# Mutating a Two-Helix Minibinder Against an Ester Cyclase

The surface to be covered belongs to an ester cyclase from an unclassified Haladaptatus. Much of it is strand, with a greasy stretch made by F78, A80, A85, I113, I115 and W127. Charges interrupt it: E75, D76, E83 and D131 are negative, and R87 is positive. At one edge a helix adds L133 and L136.

Target sequence: MASKATRPLESNADIVRALWETGTYGDYSLVDQYVADDYVEHSAFESEPIRGRDGFRANIEEMRAAFSDIDLTIEDIFAAGDEVALRWRLNAKHTGDLRGIAPTNKPVEISGIEIDRFEDGKVVEAWNQFDSLGMLQQMGALPDEMGS

The binder is a minibinder of 67 residues. Helix 1 runs along I115, W127, Q129 and L133, while helix 2 covers F78, R87, I113 and S111.

Starting design: SKLEFLLPELIAASKILKKLEKLMEEAGEDASEEERKKMKKLLEEIIEKIREILKKIAEEIRRRRER

Structures and binding effects in this document are computed inferences, not observations. Each mutant is compared with the parent, the best design so far, and a mutation enters the parent only when the text says so.

## L23M

L23 sits on helix 1 of the binder, against target residues A80 and E83. What happens when this branched side chain becomes a longer, unbranched one?

Result: The modelled interface improves, and M23 joins the parent. M23 keeps A80 and E83 and also reaches F78, V84, A85 and I115. A likely reason is that methionine is long and flexible enough to touch more of this nonpolar patch.

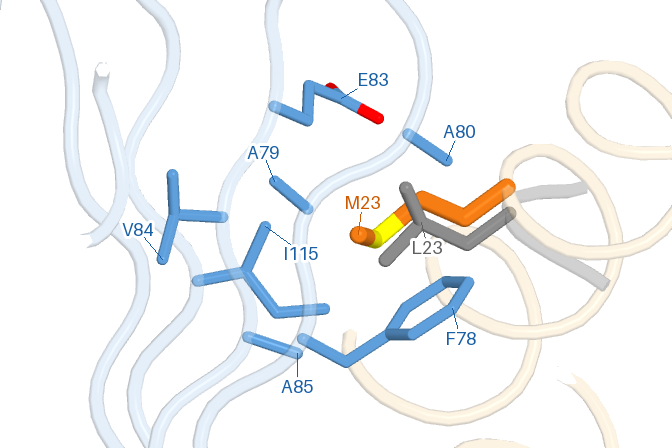
Close-up of L23M, with the old side chain in gray, the new one in orange, and target residues F78, A80, E83, V84, A85 and I115 among those in blue. Each close-up shows one of several predicted models, with close polar atoms joined by dashes; the description keeps to bonds found in a majority of the models.

## E9Q

E9, on helix 1, hydrogen-bonds to the side chain of target S132 and to the backbone of S132 and L133. It also sits near D131, another negative charge. Does removing the charge at E9 while keeping a polar side chain of similar size help?

Result: The modelled interface stays about level, so E9 remains. Q9 keeps all those hydrogen bonds and rests against D131. Glutamine is polar enough to do the same bonding, which may be why losing the repulsion changes so little.

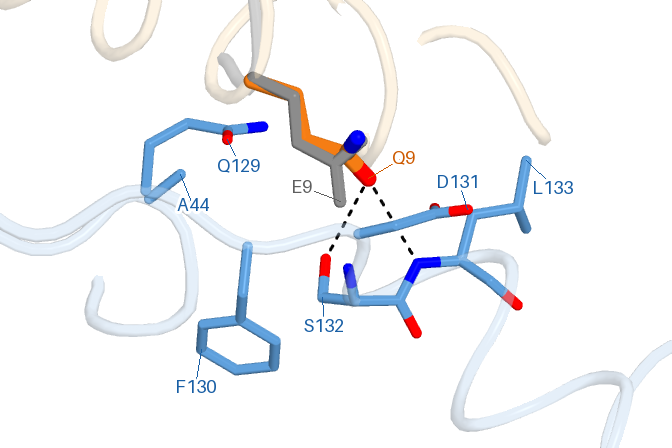
Close-up of E9Q near target residues Q129, D131, S132 and L133.

## A12V with K19E

Both mutations fall on helix 1. A12 is a small residue against target Q129. K19 forms a salt bridge with E83 and lies along I115 and W127. What follows when A12 grows and K19 reverses its charge in the same mutant?

Result: The modelled interface deteriorates sharply, and neither mutation is kept. The binder settles into a different pose, in which V12 and E19 have no lasting contact with the target. A negative E19 would be expected to repel E83 where K19 attracted it, but this mutant alone cannot separate the two mutations.

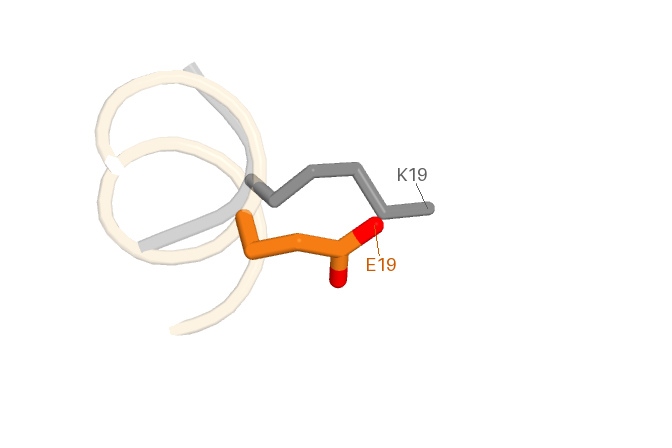
Close-up of K19E with the old binder laid onto the new pose; no target residue is close enough to be drawn.

## K41R

K41, on helix 2, has one notable neighbor on the target: R87, which is also positive. Arginine keeps the charge but is larger. Is that a useful exchange?

Result: The modelled interface improves, and R41 enters the parent beside M23. R41 forms a salt bridge with D76 and lies against R87, though the two positive charges remain close. Nearby, K38 now touches D76 and E45 pairs with R87. Since lysine is positive too, charge alone does not explain the gain; arginine's larger head group probably helps it engage D76.

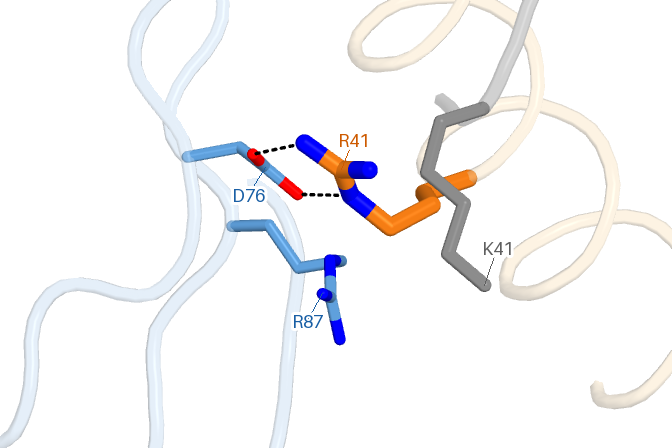
Close-up of K41R with target residues D76 and R87.

## E9Q with K15I

In this parent, E9 touches A44 and hydrogen-bonds to S132, while K15, also on helix 1, lies along W127. Can E9 lose its charge while K15 becomes a purely nonpolar residue?

Result: There is little to separate mutant and parent, and the parent is unchanged. Q9 keeps the hydrogen bond to S132 and adds contact with D131. I15 still rests on W127. Both lysine's long carbon chain and isoleucine can lie against an aromatic ring, which would fit the level outcome.

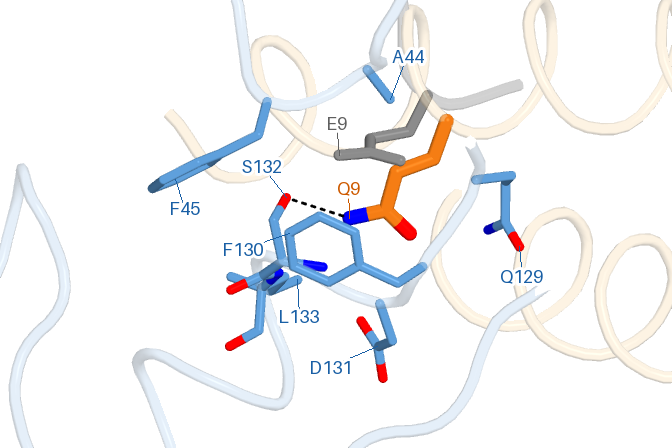
Close-up of E9Q near target residues A44, D131 and S132.

## K56D

K56 lies far along helix 2, where it makes only slight contact with target D131 and L133. What does reversing its charge do?

Result: The modelled interface holds steady, and K56 stays. D56 has no lasting contact with the target, while F5 gains a touch on M146. A negative residue has no attraction to offer D131, but K56 was contributing little contact here to begin with.

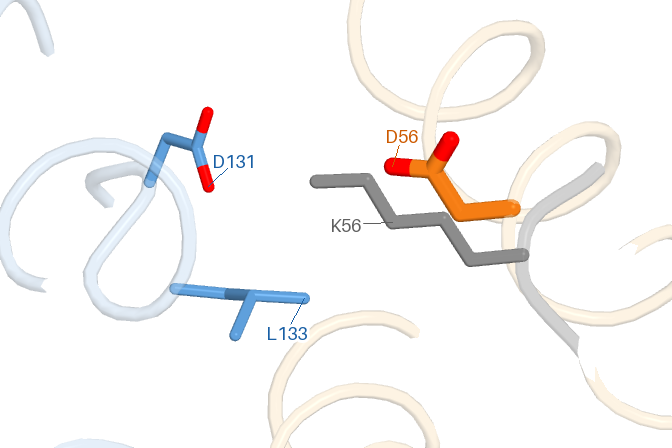
Close-up of K56D near target residues D131 and L133.

## E35F

E35, near the start of helix 2, rests against the aromatic ring of target F78. Would an aromatic residue be a better neighbor for that ring than a charged one?

Result: The mutant comes out about even with the parent, so E35 is retained. F35 touches F78 and A80, K38 and L42 also reach F78, and L42 meets D76. Aromatic and nonpolar contact is plausible chemistry here, yet the added contacts bring no predicted gain, and the model does not show why.

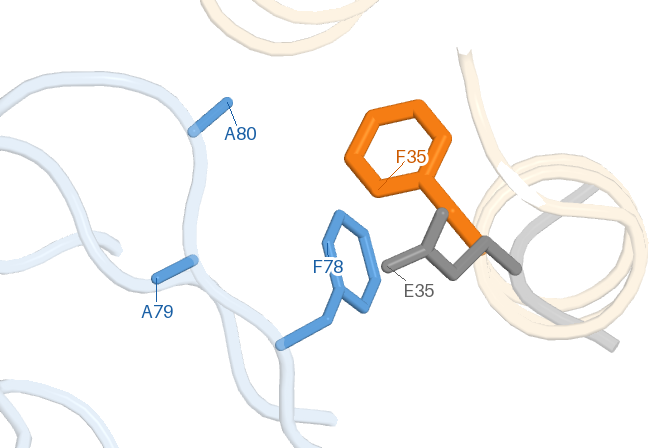
Close-up of E35F with target residues F78 and A80.

## K2L

K2, near the beginning of helix 1, only grazes target D144. L133 is close to this end of the binder. Does a nonpolar side chain do more here than a positive one?

Result: No meaningful change appears, and K2 remains. L2 lies against L133, a natural match between nonpolar side chains, and E9 gains a hydrogen bond to Q129. What is gained at L133 may simply offset the loss of a positive charge near D144.

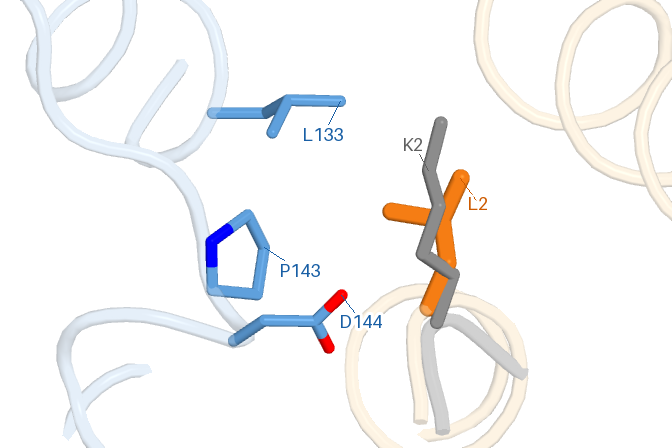
Close-up of K2L with target residues L133 and D144.

## P8L with M39R

P8, on helix 1, has a marginal contact with target A44. M39, on helix 2, sits against F78. How does the design respond when P8 becomes leucine and M39 becomes arginine?

Result: The modelled interface deteriorates, and both mutations are dropped. L8 has the same marginal contact with A44, and R39 still lies against F78. Elsewhere, E35 leaves F78 and L42 leaves I113, although M24 and K38 pick up new contacts. Placing a charge in a nonpolar spot could be costly, but the two mutations were never tried apart, so the cause stays open.

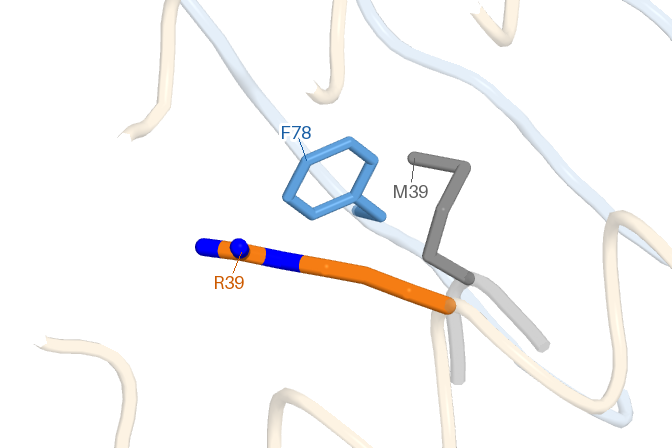
Close-up of M39R with target residue F78.

## F5L

F5, on helix 1, rests on target S132 and L133. Does the design need an aromatic ring here, or will a smaller nonpolar side chain serve?

Result: The modelled interface is essentially unmoved, and F5 is kept. L5 gives up S132 but still covers L133. Both side chains are nonpolar, which is probably what L133 mainly asks of this position.

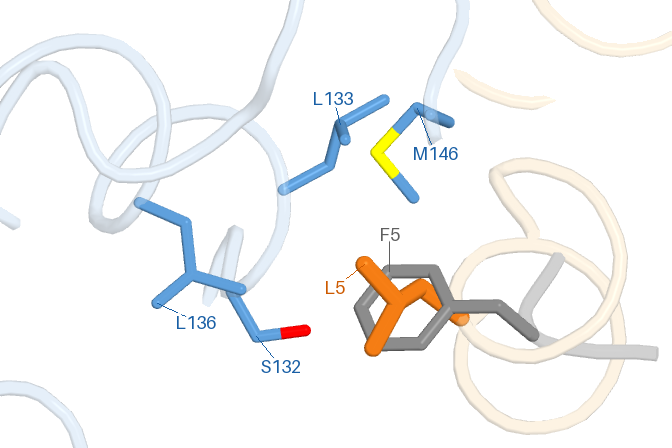
Close-up of F5L with target residues S132, L133, L136 and M146.

## A12V

A12 has only slight contact with target A44 and Q129. Here valine is tried at this position by itself, with K19 left in place. Does modest extra bulk matter?

Result: The mutant ranks about level with the parent, which keeps A12. V12 brushes H42, S43, A44, W127, N128 and Q129, all lightly. K19 now touches E83 and K49 touches Q129, while A13 loses Q129 and M23 loses I115. Valine is still short, so it may reach many residues without engaging any of them firmly. The result also shifts suspicion for the earlier collapse toward K19E, though that mutant had a slightly different parent.

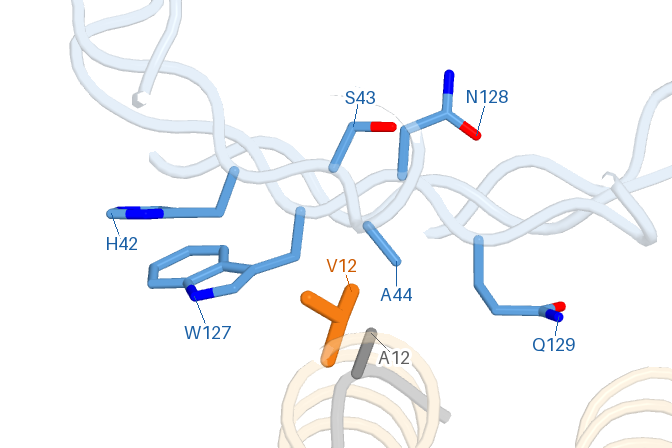
Close-up of A12V with target residues H42, S43, A44, W127, N128 and Q129.

## A12M with L42I

A12 again starts with its slight contact with A44 and Q129. On helix 2, L42 sits against A85, R87 and I113. What if A12 becomes a long nonpolar residue while L42 changes to isoleucine, a side chain of equal size but different branching?

Result: The modelled interface improves, and both mutations are carried forward. M12 rests firmly on H42, S43, W127 and Q129. I42 keeps A85 and I113 and trades R87 for D76, which R41 also contacts. Some contacts are lost: K15 leaves W127, M23 leaves F78, and K38 loses its hydrogen bond to the backbone of I77. Methionine's length plausibly gives M12 the reach that valine lacked, but the gain belongs to the pair, since neither mutation was tried alone.

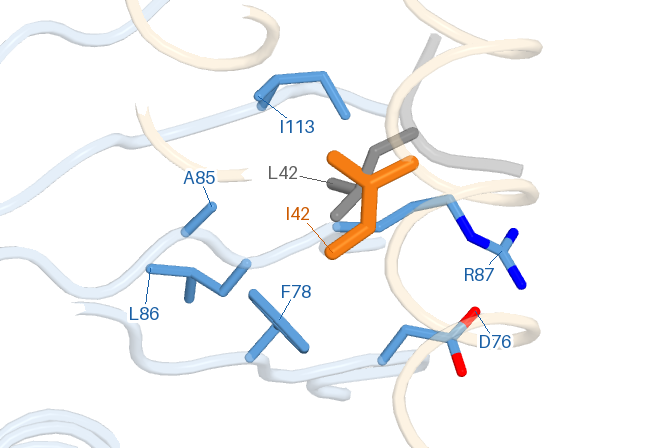
Close-up of L42I with target residues D76, A85, R87 and I113.

## E9Q with E52K

In the new parent, E9 hydrogen-bonds to target Q129 and S132. E52, on helix 2, has no lasting contact with the target. Does changing both residues, one to neutral and one to positive, shift the balance?

Result: The modelled interface barely differs from the parent's, and neither mutation is adopted. Q9 keeps S132 but loses Q129, and K52 remains out of contact. K56 also loses its salt bridge with D131. A residue that does not touch the target, such as K52, would be expected to have little direct effect.

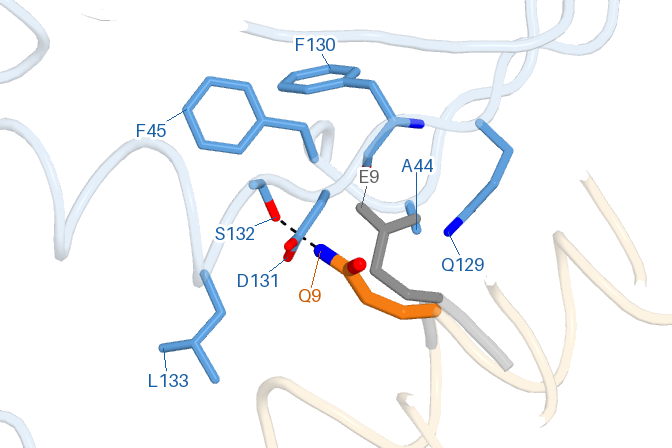
Close-up of E9Q near target residues Q129, D131 and S132.

## E9Q with K49Q

E9 has the same two hydrogen bonds, to Q129 and S132. K49, on helix 2, hydrogen-bonds to the backbone and side chain of S111 and touches G112. Can both charged residues become glutamine?

Result: Mutant and parent finish about equal, and the parent stands. Q9 holds Q129 and touches A44 but gives up S132. Q49 keeps the bond to the S111 backbone and adds one to Q129. E45 loses its salt bridge with R87. Glutamine can hydrogen-bond without a charge, which may be enough at both positions.

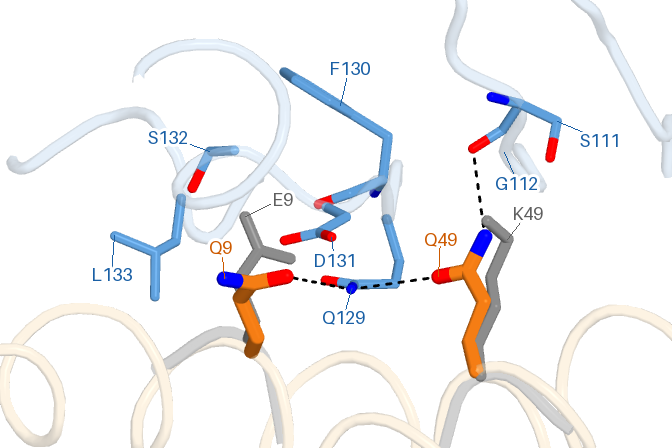
Close-up of E9Q and K49Q with target residues S111, G112, Q129 and S132.

## K49Q

Now K49 changes by itself, starting from the same contacts with S111 and G112. Does its positive charge matter?

Result: Again the modelled interface neither gains nor loses noticeably, so K49 stays. Q49 bonds to the S111 backbone and to Q129, and E9 also touches Q129. M23 loses I115, and E45 loses its salt bridge with R87. One polar partner is exchanged for another, which fits an even outcome.

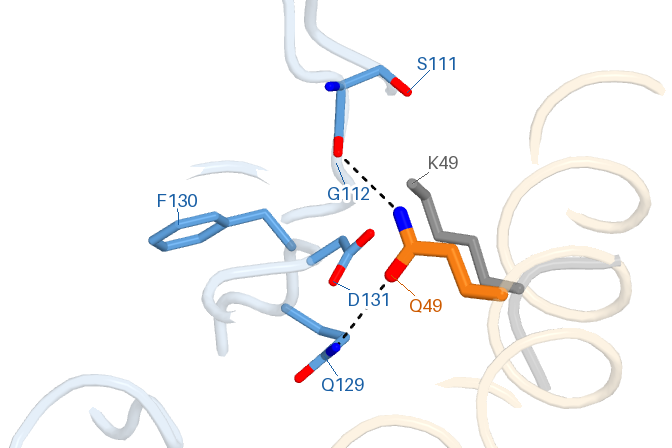
Close-up of K49Q with target residues S111, G112 and Q129.

## L6F

L6, on helix 1, rests on target L133. Phenylalanine is also nonpolar but bulkier. Is there a use for the extra size?

Result: The modelled interface deteriorates badly, and L6 is kept. F6 touches L133 and M146, but the whole binder shifts. K2 and F5 lose L133, and F5 also loses L136. The larger ring probably does not fit in leucine's place without pushing its neighbors away.

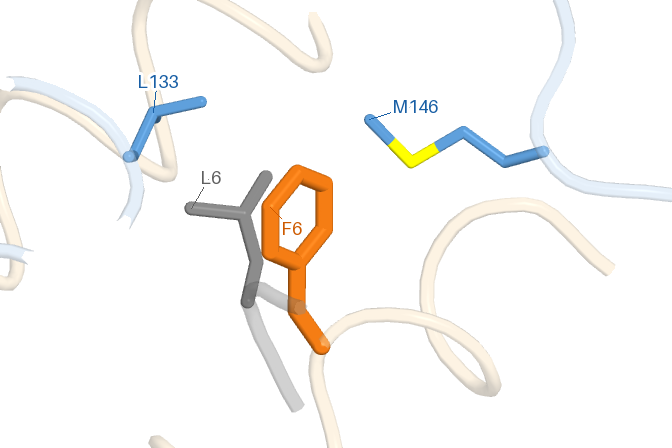
Close-up of L6F with target residues L133 and M146.

## K49Q with E52K

K49 is once more bonded to S111 and touching G112, and E52 is still clear of the target. What does the pair of mutations do?

Result: The outcome is flat, and the parent does not change. Q49 bonds to the S111 backbone and Q129, as in the other K49Q mutants, and K52 makes no lasting contact. E45 again loses its salt bridge with R87. The likely reading is the same: glutamine supplies adequate polar contact at 49.

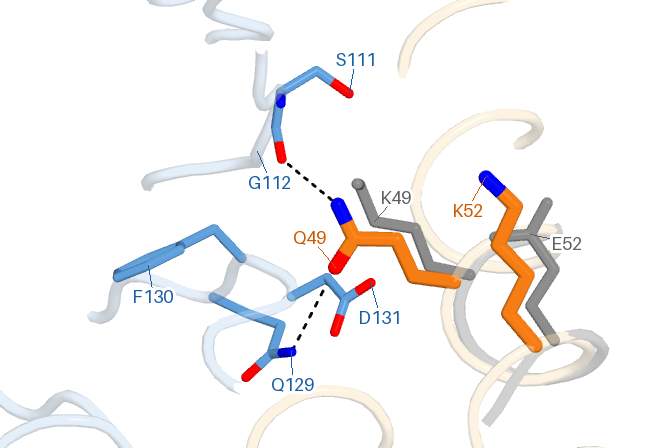
Close-up of K49Q and E52K with target residues S111, G112 and Q129.

## I53L

I53, on helix 2, has only a faint contact with target Q129. Does moving the branch point of this nonpolar side chain have any effect?

Result: The modelled interface is practically unchanged, and I53 remains. L53 makes the same faint contact with Q129. The two side chains match in size and polarity, so a small effect is unsurprising.

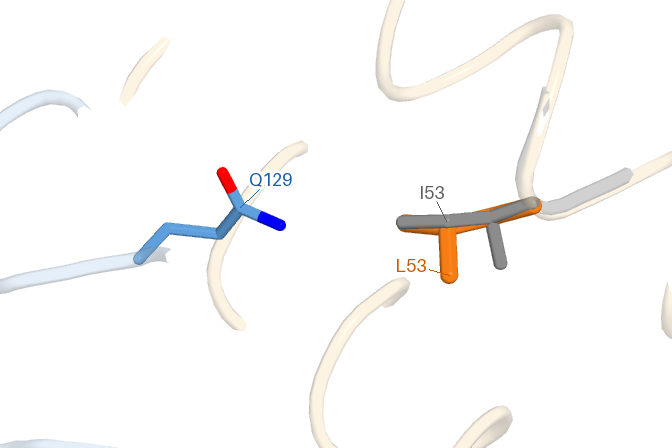
Close-up of I53L with target residue Q129.

## F5W

F5 now rests on target L133 and L136. Tryptophan offers a larger aromatic surface. Does the design benefit from it?

Result: The modelled interface stays on par with the parent, and F5 is retained. W5 keeps L136, adds F45 and P143, and gives up L133, which K2 also leaves. Contacts are exchanged rather than simply added, in keeping with a position that tolerates nonpolar side chains of several sizes.

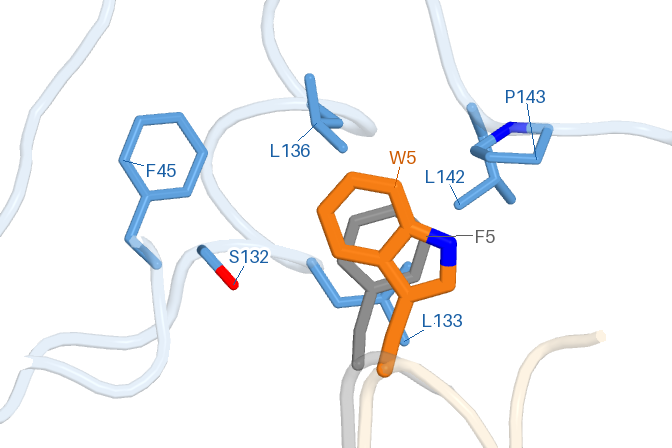
Close-up of F5W with target residues F45, L133, L136 and P143.

## The Final Design

The best design carries four mutations: A12M, L23M, K41R and L42I. Its modelled interface is far better than that of the starting design, and its pose is predicted with confidence.

Final design: SKLEFLLPELIMASKILKKLEKMMEEAGEDASEEERKKMKRILEEIIEKIREILKKIAEEIRRRRER

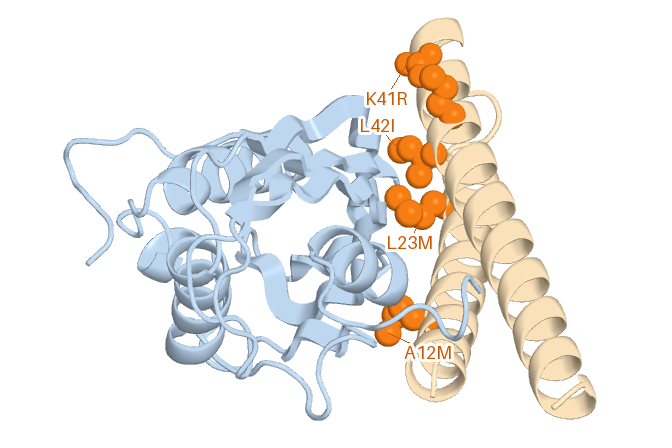
The whole final complex, with the target in pale blue, the binder in pale orange, and the side chains that differ from the start shown as orange spheres.

## What This Target Wants From a Binder

The predictions favor long, flexible nonpolar side chains on helix 1 where it crosses the strands. M23 suits the patch of A80, V84, A85 and I115 better than leucine does. M12 covers H42, S43, W127 and Q129, where valine gave no gain, but its benefit is shared with I42 on helix 2.

Charge should answer charge. R41 is favored over lysine beside D76. K19 pairs with E83, and the mutant that reversed it fared far worse; A12V was also present there, so the blame is probable rather than proven.

At the target's helix, size matters at one position more than another. L6 should stay leucine, since phenylalanine disrupts the predicted pose. Position 5 accepts phenylalanine, leucine or tryptophan about equally.

Polar contacts are more forgiving. Glutamate or glutamine serves at 9, and lysine or glutamine at 49, where each can hydrogen-bond to the target. Positions 2, 35, 53 and 56 also tolerated the single mutations tried, so they offer little predicted leverage.

The choices to avoid are a negative charge facing E83, extra bulk at position 6, and P8L combined with M39R. Until those last two are tested apart, keeping both P8 and the nonpolar M39 against F78 is the safer course.